# Tuning a nanobody against a bacterial pilus assembly protein

The target is a bacterial pilus assembly protein.

Target sequence: MQKTIIDSGPLIALFDGSDKYHNKVLNFIKSYKGKLITSWPVITEVSHMLDFNLQVQIDFLKWCEMGGIEVYNITQDEISNIRIMMEKYIDIPMDLANGTLMYIANKEKIKNIVSIDSDFDIYITLKKQSLNNLLKKT

Starting nanobody: QVQLVESGGGLVQVGGSLRLSCVVSGSIFGLGVMGWYRQAPGKRREMVADILTPSVTDYAGSVKGRFTISRDNAKKTSYLQMNNVKPEDTGVYYCRLWGFDDYWGQGTQVTVSS

Backbone model:
């Protein structure tokens, strides 16, 4: 079963019908076969950006509960790995959400990402490859 | 085994209303996208409506404003409310569940008569 990391941008676009990328992301979700994996920092960011409508925020969380995405568990012992990665990219700043995604990709050996953010073209996994952005191939 | 069973089809007069239901039975990884497709004689199966969540829906242009898709995840059921039906709405309506896997129902006939 294919595994893919998903960033905040696509999730915000999916749940906000006025977003420029809404249709592109919706079509991707409707065609994708596999697991979508994210982190709690991403969930927090998405929920914050959907604060224009409480029912939409709740709907997003219900979708997560029903298995729309898998929320990866990151423990306190893993914070140092994320911090070190963020230090590596201090000049092309990697925020915490992006850092958690890169960490998950390395730990779980995931090669694919769904993101609107071009910074993931620059970030390199431990296998010295950038993540393959499935959204930009369309 | 996973089965999708449509119900609620039948004969309806032009301008009338009909409600289709689709129940998912069996064990699934997740509900994914639930949708309704239709096929008229001699035509390709076409999307009518689909729903990821109550906030994320999509409709064919020919049914916007007339049809409403909804879902009840606790009952593993999707609904298609068809209002102000037209002769061109005649066809076999199929329920679809996809995302993790792709499942189709057997279809239910909707016939719009004048």
């Amino acid at each position: 079963m294919q595994k893919t990391i998903i960033d905040s941008g696509p999730l915000i676009a999916l749940f906000d019908g006025s977003d420029k990328y809404h249709n592109k992301v919706l079509n991707f979700i409707k065609s994708y076969k596999g697991k979508l994996i994210t982190s709690w920092p991403v969930i927090t960011e998405v929920s914050h950006m959907l604060d224009f409508n409480l029912q939409v925020q709740i709907d997003f969380l219900k979708w997560c509960e029903m298995g729309g995405i898998e929320v990866y568990n990151i423990t306190q012992d893993e914070i140092s790995n994320i911090r070190i990665m963020m230090e590596k990219y201090i000049d092309i700043p990697m925020d915490l959400a992006n850092g958690t995604l890169m960490y998950i990709a390395n730990k779980e050996k995931i090669k694919n990402i769904v993101s609107i953010d071009s910074d993931f073209d620059i970030y390199i996994t431990l296998k010295k490859q950038s993540l393959n952005n499935l959204l930009k191939k369309t | 085994q996973v089965q999708l069973v449509e119900s609620g089809g039948g004969l309806v007069q032009v301008g009338g209303s009909l409600r289709l239901s689709c129940v998912v039975s069996g064990s699934i990884f997740g509900l994914g996208v639930m949708g309704w497709y239709r096929q008229a004689p001699g035509k390709r199966r076409e999307m009518v409506a689909d729903i990821l969540t109550p906030s994320v829906t999509d409709y064919a242009g020919s049914v916007k404003g007339r049809f409403t898709i909804s879902r009840d995840n606790a009952k593993k059921t999707s609904y298609l409310q068809m209002n102000n039906v037209k002769p061109e709405d005649t066809g076999v309506y199929y329920c679809r569940l996809w995302g993790f896997d792709d499942y189709w129902g057997q279809g239910t006939q909707v016939t719009v008569s004048s």

All structures and effects on binding described here are computed by a model, not measured.

## 1. Position 53

Problem: The binder's Thr53 rests against the target's Phe15 and Trp63. What happens on mutating threonine 53 to glutamate?

Solution: Predicted affinity is lower, so the starting design remains the reference, the best design so far. The mutant cannot be placed reliably, perhaps because a charge suits this aromatic patch poorly.

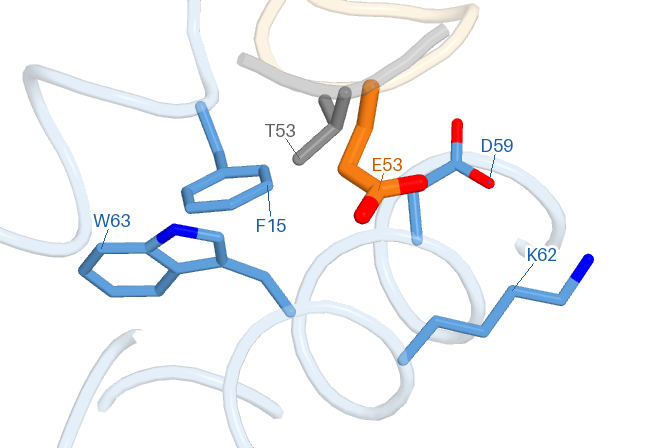
Threonine 53 to glutamate, with the old side chain gray, the new one orange, and target residues, including Phe15 and Trp63, blue. Dashes in these pictures mark polar contacts in a single prediction; the text follows the consensus of the predictions, so the two can differ.

## 2. Position 100

Problem: In the binder's CDR3 loop, Phe100 grazes target Gly34. What does changing phenylalanine 100 to aspartate do?

Solution: It raises predicted affinity, and this mutant becomes the reference. Aspartate makes only faint contact with target Lys33, but an acid near a lysine may suit this spot better than an underused hydrophobic ring.

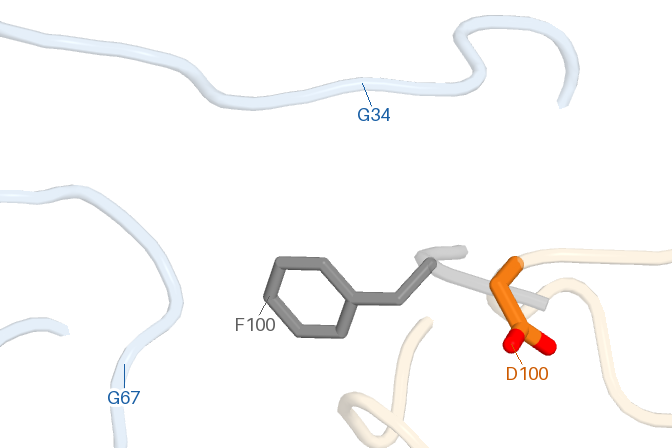
Phenylalanine 100 to aspartate, with target Gly34 and Gly67.

## 3. Positions 33 and 54

Problem: Binder Val33 leans on target Lys30, while Pro54 brushes target Asp59. How does valine 33 to proline fare alongside proline 54 to glycine?

Solution: The pair has lower predicted affinity and is dropped. Pro33 makes no lasting target contact, while Gly54 still brushes Asp59. Lost packing or altered loop flexibility could be responsible.

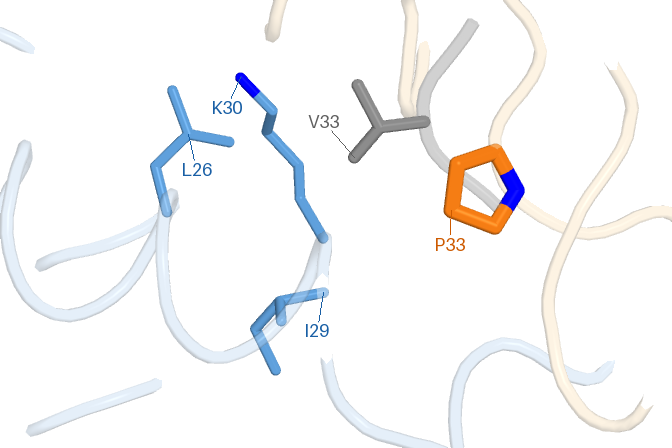
Valine 33 to proline, with target Leu26, Ile29 and Lys30.

## 4. Positions 33 and 98

Problem: Binder Val33 and Trp98 both lie against target Lys30. What follows from valine 33 to leucine plus tryptophan 98 to valine?

Solution: Predicted affinity is higher, and both mutations join the reference. Leu33 reaches target Ile29 as well as Lys30, while Val98 only skims the surface. Binder Leu31 also settles against target Ile29, Tyr32 and Leu36. Redistributing bulk may improve the fit, though neither mutation can be credited alone.

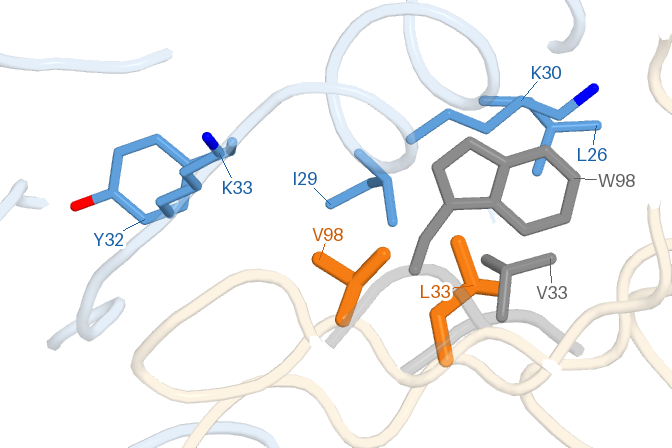
Valine 33 to leucine and tryptophan 98 to valine, with target Ile29, Lys30 and Tyr32.

## 5. Position 31

Problem: Binder Leu31 contacts target Ile29, Tyr32 and Leu36, and its backbone hydrogen-bonds to target Trp63. What about leucine 31 to tyrosine?

Solution: The reference stays, as predicted affinity falls. Tyr31 keeps the backbone bond but lies against target Met66, Gly67 and Gly68, and binder Arg96 loses its hydrogen bond to the backbone of target Lys30. The ring may be too bulky for leucine's place.

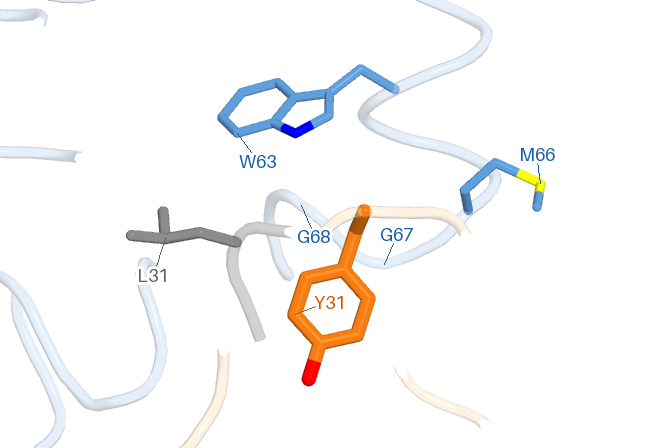
Leucine 31 to tyrosine near target Trp63 and Met66, with the old binder overlaid on the new pose.

## 6. Position 56

Problem: Binder Val56 nestles against target Leu14 and Phe15. How does the interface respond to changing valine 56 to phenylalanine?

Solution: Predicted affinity is far lower, and valine stays. No dependable pose emerges, and one plausible reason is that this hydrophobic site lacks room for a ring.

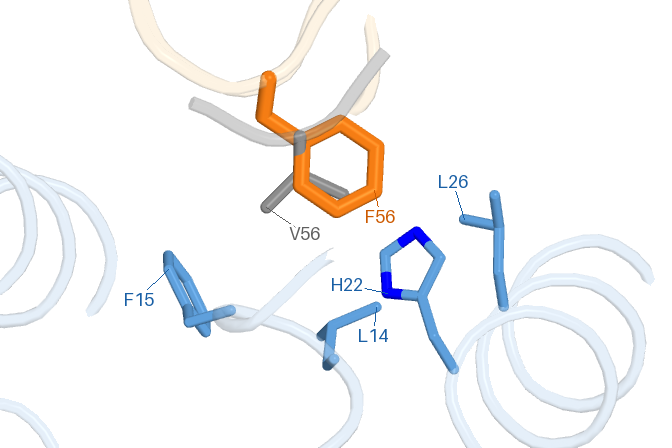
Valine 56 to phenylalanine, with target Leu14 and Phe15.

## 7. Positions 30 and 55

Problem: Binder Gly30 lightly touches target Gly34, Gly67 and Gly68, while Ser55 hydrogen-bonds to target Asp59 through both backbone and side chain. What comes of glycine 30 to threonine with serine 55 to lysine?

Solution: Lower predicted affinity rules the pair out. Thr30 gains a hydrogen bond to the backbone of target Gly67, but Lys55 loses the side-chain bond to Asp59, and binder Leu31 loses its packing. The missing hydroxyl may outweigh any charge attraction.

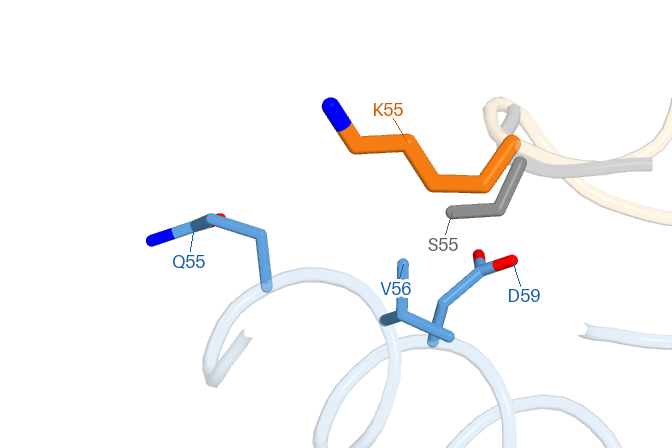
Serine 55 to lysine, with target Gln55, Val56 and Asp59.

## 8. Position 101

Problem: Binder Asp101 just reaches target Lys33. Does changing aspartate 101 to asparagine matter?

Solution: Predicted affinity is about the same, and the reference stands. Asparagine keeps the glancing contact, suggesting that this charge contributes little.

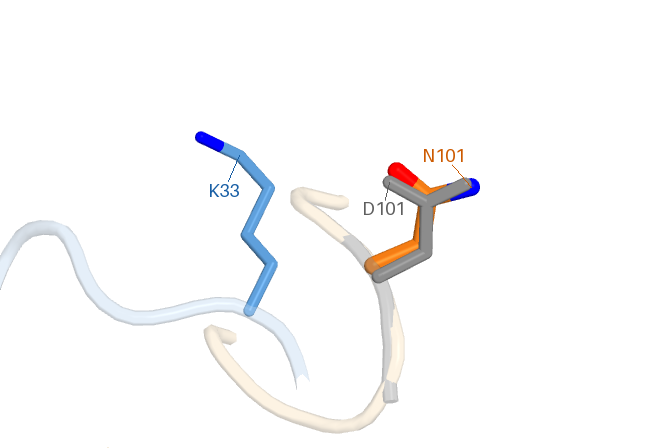
Aspartate 101 to asparagine, with target Lys33.

## 9. Position 53

Problem: Binder Thr53 still sits against target Phe15 and Trp63. What is the effect of threonine 53 to arginine?

Solution: Predicted affinity drops sharply, so threonine is kept. As with glutamate, the model finds no convincing pose. Long, charged side chains of either sign seem ill suited here.

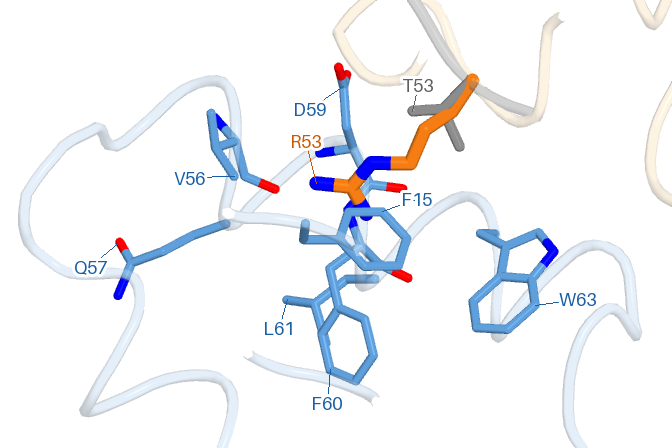
Threonine 53 to arginine, overlaid on the reference pose near target Phe15, Asp59 and Trp63.

## 10. Positions 55 and 56

Problem: Binder Ser55 bonds to target Asp59, and its neighbor Val56 meets target Leu14 and Phe15. What if serine 55 to glycine accompanies valine 56 to threonine?

Solution: This mutant is discarded, with far lower predicted affinity. Its pose is uncertain. Glycine removes a bonding hydroxyl and threonine brings polarity to a hydrophobic contact, so either could hurt.

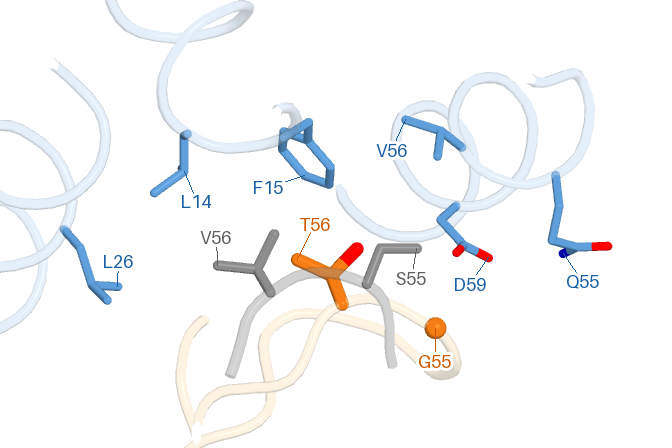
Serine 55 to glycine and valine 56 to threonine, with target Leu14, Phe15 and Asp59.

## 11. Position 52

Problem: Binder Leu52 fits against target Leu14 and Trp63. How does leucine 52 to isoleucine compare?

Solution: Predicted affinity is lower, so leucine remains. Ile52 keeps both partners and adds target Ile29, and binder Thr53 gains target Asp59, while binder Leu31 loses its packing. These contacts give no clear explanation, though branching nearer the backbone may disturb the fit.

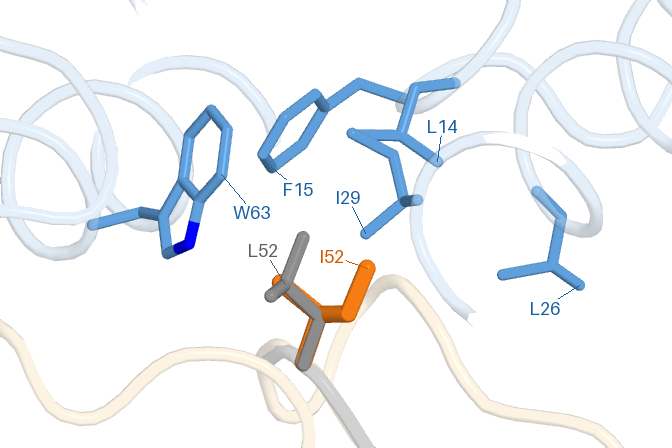
Leucine 52 to isoleucine, with target Leu14, Ile29 and Trp63.

## 12. Positions 50 and 52

Problem: Binder Asp50 forms a salt bridge with target Lys30, and Leu52 meets target Leu14 and Trp63. What do aspartate 50 to tryptophan and leucine 52 to tryptophan do together?

Solution: They lower predicted affinity greatly, and neither is kept. The complex has no reliable pose. The salt bridge is no longer possible, and two large rings probably crowd the interface.

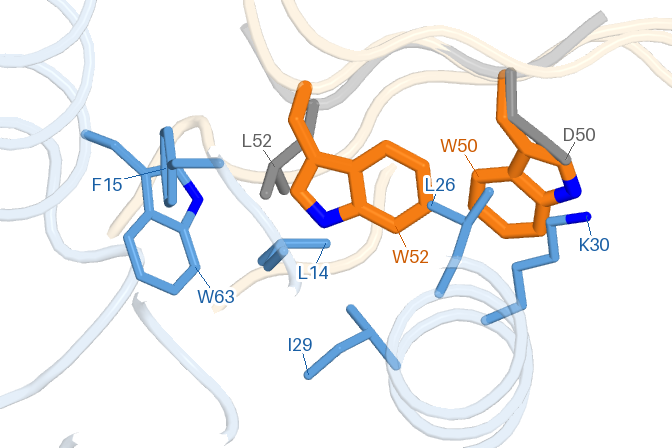
Aspartate 50 and leucine 52 to tryptophan, with target Leu14, Lys30 and Trp63.

## 13. Positions 52 and 98

Problem: Binder Leu52 presses on target Leu14 and Trp63, whereas Val98 skims target Ile29, Lys30 and Tyr32. What about leucine 52 to glycine with valine 98 to tyrosine?

Solution: Predicted affinity is far lower, leaving the reference unchanged. The binder's placement is uncertain. Glycine likely leaves a hydrophobic gap, although tyrosine's bulk may also contribute.

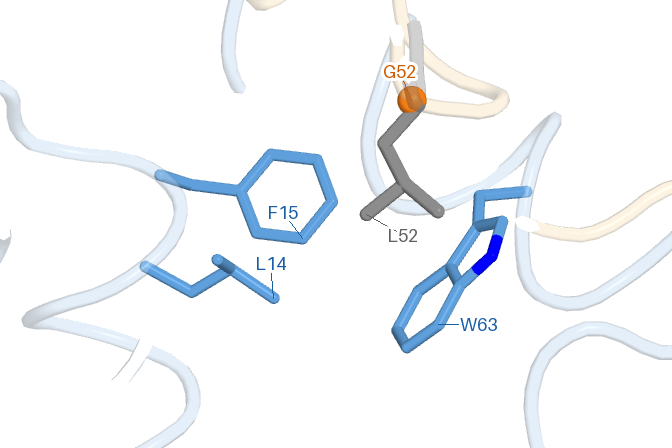
Leucine 52 to glycine, overlaid on the reference pose near target Leu14, Phe15 and Trp63.

## 14. Positions 101 and 102

Problem: Binder Asp101 grazes target Lys33, and Asp102 rests against it. Where do aspartate 101 to glutamate and aspartate 102 to glutamine lead?

Solution: Predicted affinity hardly moves, so the reference holds. Both contacts persist, and binder Thr53 picks up target Asp59. This stretch of CDR3 appears tolerant of polar substitutions.

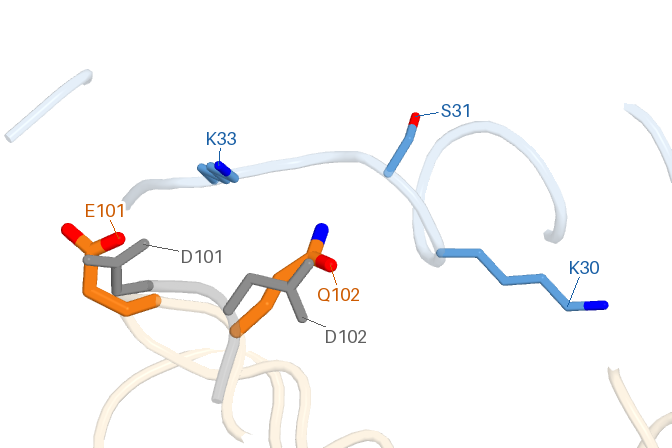
Aspartate 101 to glutamate and aspartate 102 to glutamine, with target Lys33.

## 15. Position 55

Problem: Binder Ser55 holds target Asp59 through backbone and hydroxyl. What does serine 55 to glycine do alone?

Solution: Predicted affinity falls steeply, and serine stays. Gly55 has no stable target contact. Although new contacts appear elsewhere, binder Thr53 loses target Trp63 and binder Val56 loses target Leu14. Serine probably anchors the surrounding CDR2 loop.

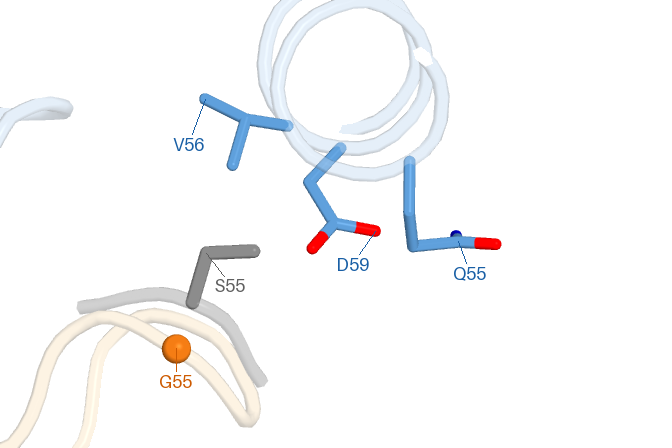
Serine 55 to glycine, with target Gln55, Val56 and Asp59.

## 16. Positions 52 and 101

Problem: Binder Leu52 contacts target Leu14 and Trp63, while Asp101 brushes target Lys33. How does leucine 52 to lysine fare with aspartate 101 to asparagine?

Solution: Much lower predicted affinity eliminates this mutant, which lacks a trustworthy pose. Since asparagine alone changes little, the likely cause is lysine's charge in a hydrophobic site.

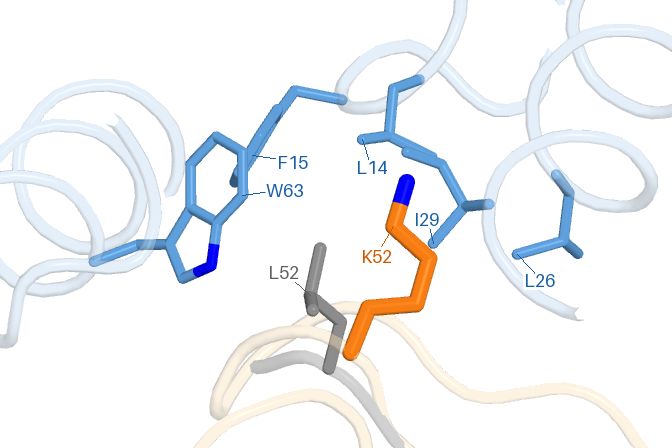
Leucine 52 to lysine, overlaid on the reference pose near target Leu14 and Trp63.

## 17. Positions 52 and 53

Problem: Binder Leu52 and Thr53 together cover target Leu14, Phe15 and Trp63. What results from leucine 52 to valine plus threonine 53 to tryptophan?

Solution: Predicted affinity is far lower, and the pair is set aside. Val52 retains only Trp63, while Trp53 spreads over target Asp59, Lys62, Trp63 and Met66. Those contacts apparently cannot replace the pair's hold on Leu14 and Phe15.

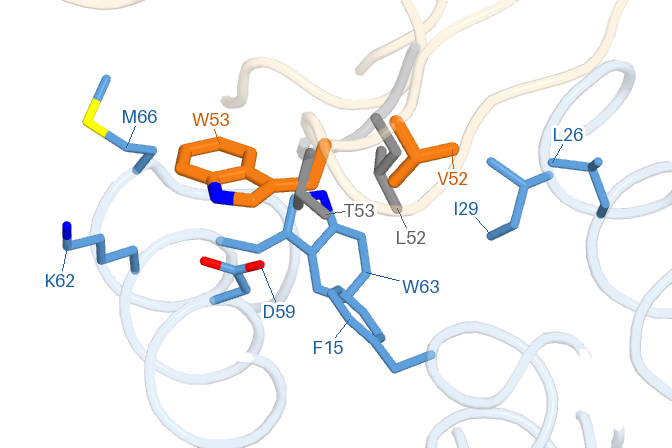
Leucine 52 to valine and threonine 53 to tryptophan, with target Phe15, Trp63 and Met66.

## 18. Positions 31 and 99

Problem: Binder Leu31 lies against target Ile29, Tyr32 and Leu36 and bonds through its backbone to target Trp63. Binder Gly99 skims target Tyr32, Lys33 and Gly34. What happens with leucine 31 to glycine and glycine 99 to alanine?

Solution: Predicted affinity is higher, making this the reference. Gly31 gives up the packing but keeps its bond to Trp63. New hydrogen bonds between backbones link binder Ala99 to target Gly34, and binder Gly30 to target Met66 and Gly68. Binder Phe29 also meets target Lys35. Together, the mutations may let the backbones approach more closely.

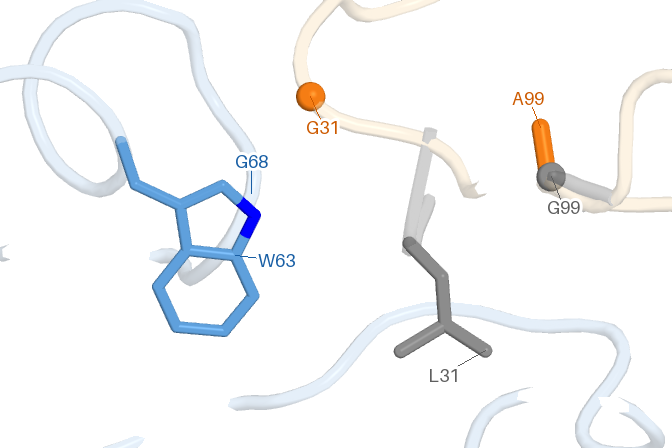
Leucine 31 to glycine and glycine 99 to alanine, with target Trp63 and Gly68 and the old binder overlaid on the new pose.

## What this target wants

Mutant 18 is the best design, with far higher predicted affinity than the start. It carries leucine 31 to glycine, valine 33 to leucine, tryptophan 98 to valine, glycine 99 to alanine and phenylalanine 100 to aspartate.

Final nanobody: QVQLVESGGGLVQVGGSLRLSCVVSGSIFGGGLMGWYRQAPGKRREMVADILTPSVTDYAGSVKGRFTISRDNAKKTSYLQMNNVKPEDTGVYYCRLVADDDYWGQGTQVTVSS

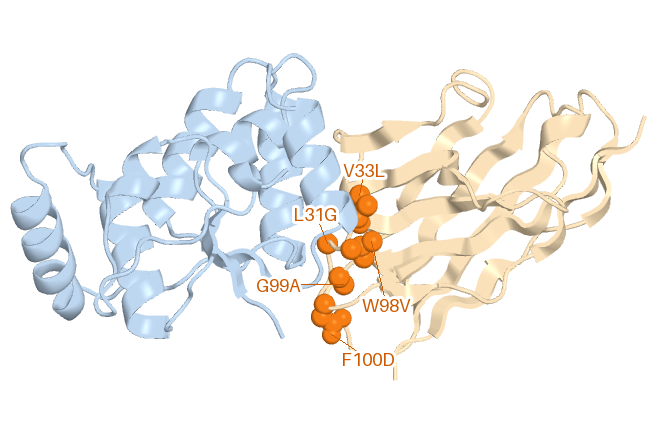
The final complex, with the target pale blue, the binder pale orange and side chains that differ from the start as orange spheres.

The predictions favor preserving the binder's CDR2. Modestly sized, uncharged Leu52, Thr53 and Val56 cover the target's hydrophobic Leu14, Phe15 and Trp63. Beside them, binder Ser55 offers a small hydrogen-bond donor to target Asp59, and binder Asp50 and Asp58 form salt bridges with target Lys30.

Around that core, they favor binder Leu33 paired with Val98, small Gly31 paired with Ala99 where the backbones meet, and aspartate over phenylalanine at position 100. Binder positions 101 and 102 tolerate the polar swaps tried. The predictions argue against charges at binder positions 52 and 53, aromatic rings at 31 and 56, reshaping Leu52, and removing the hydroxyl of Ser55.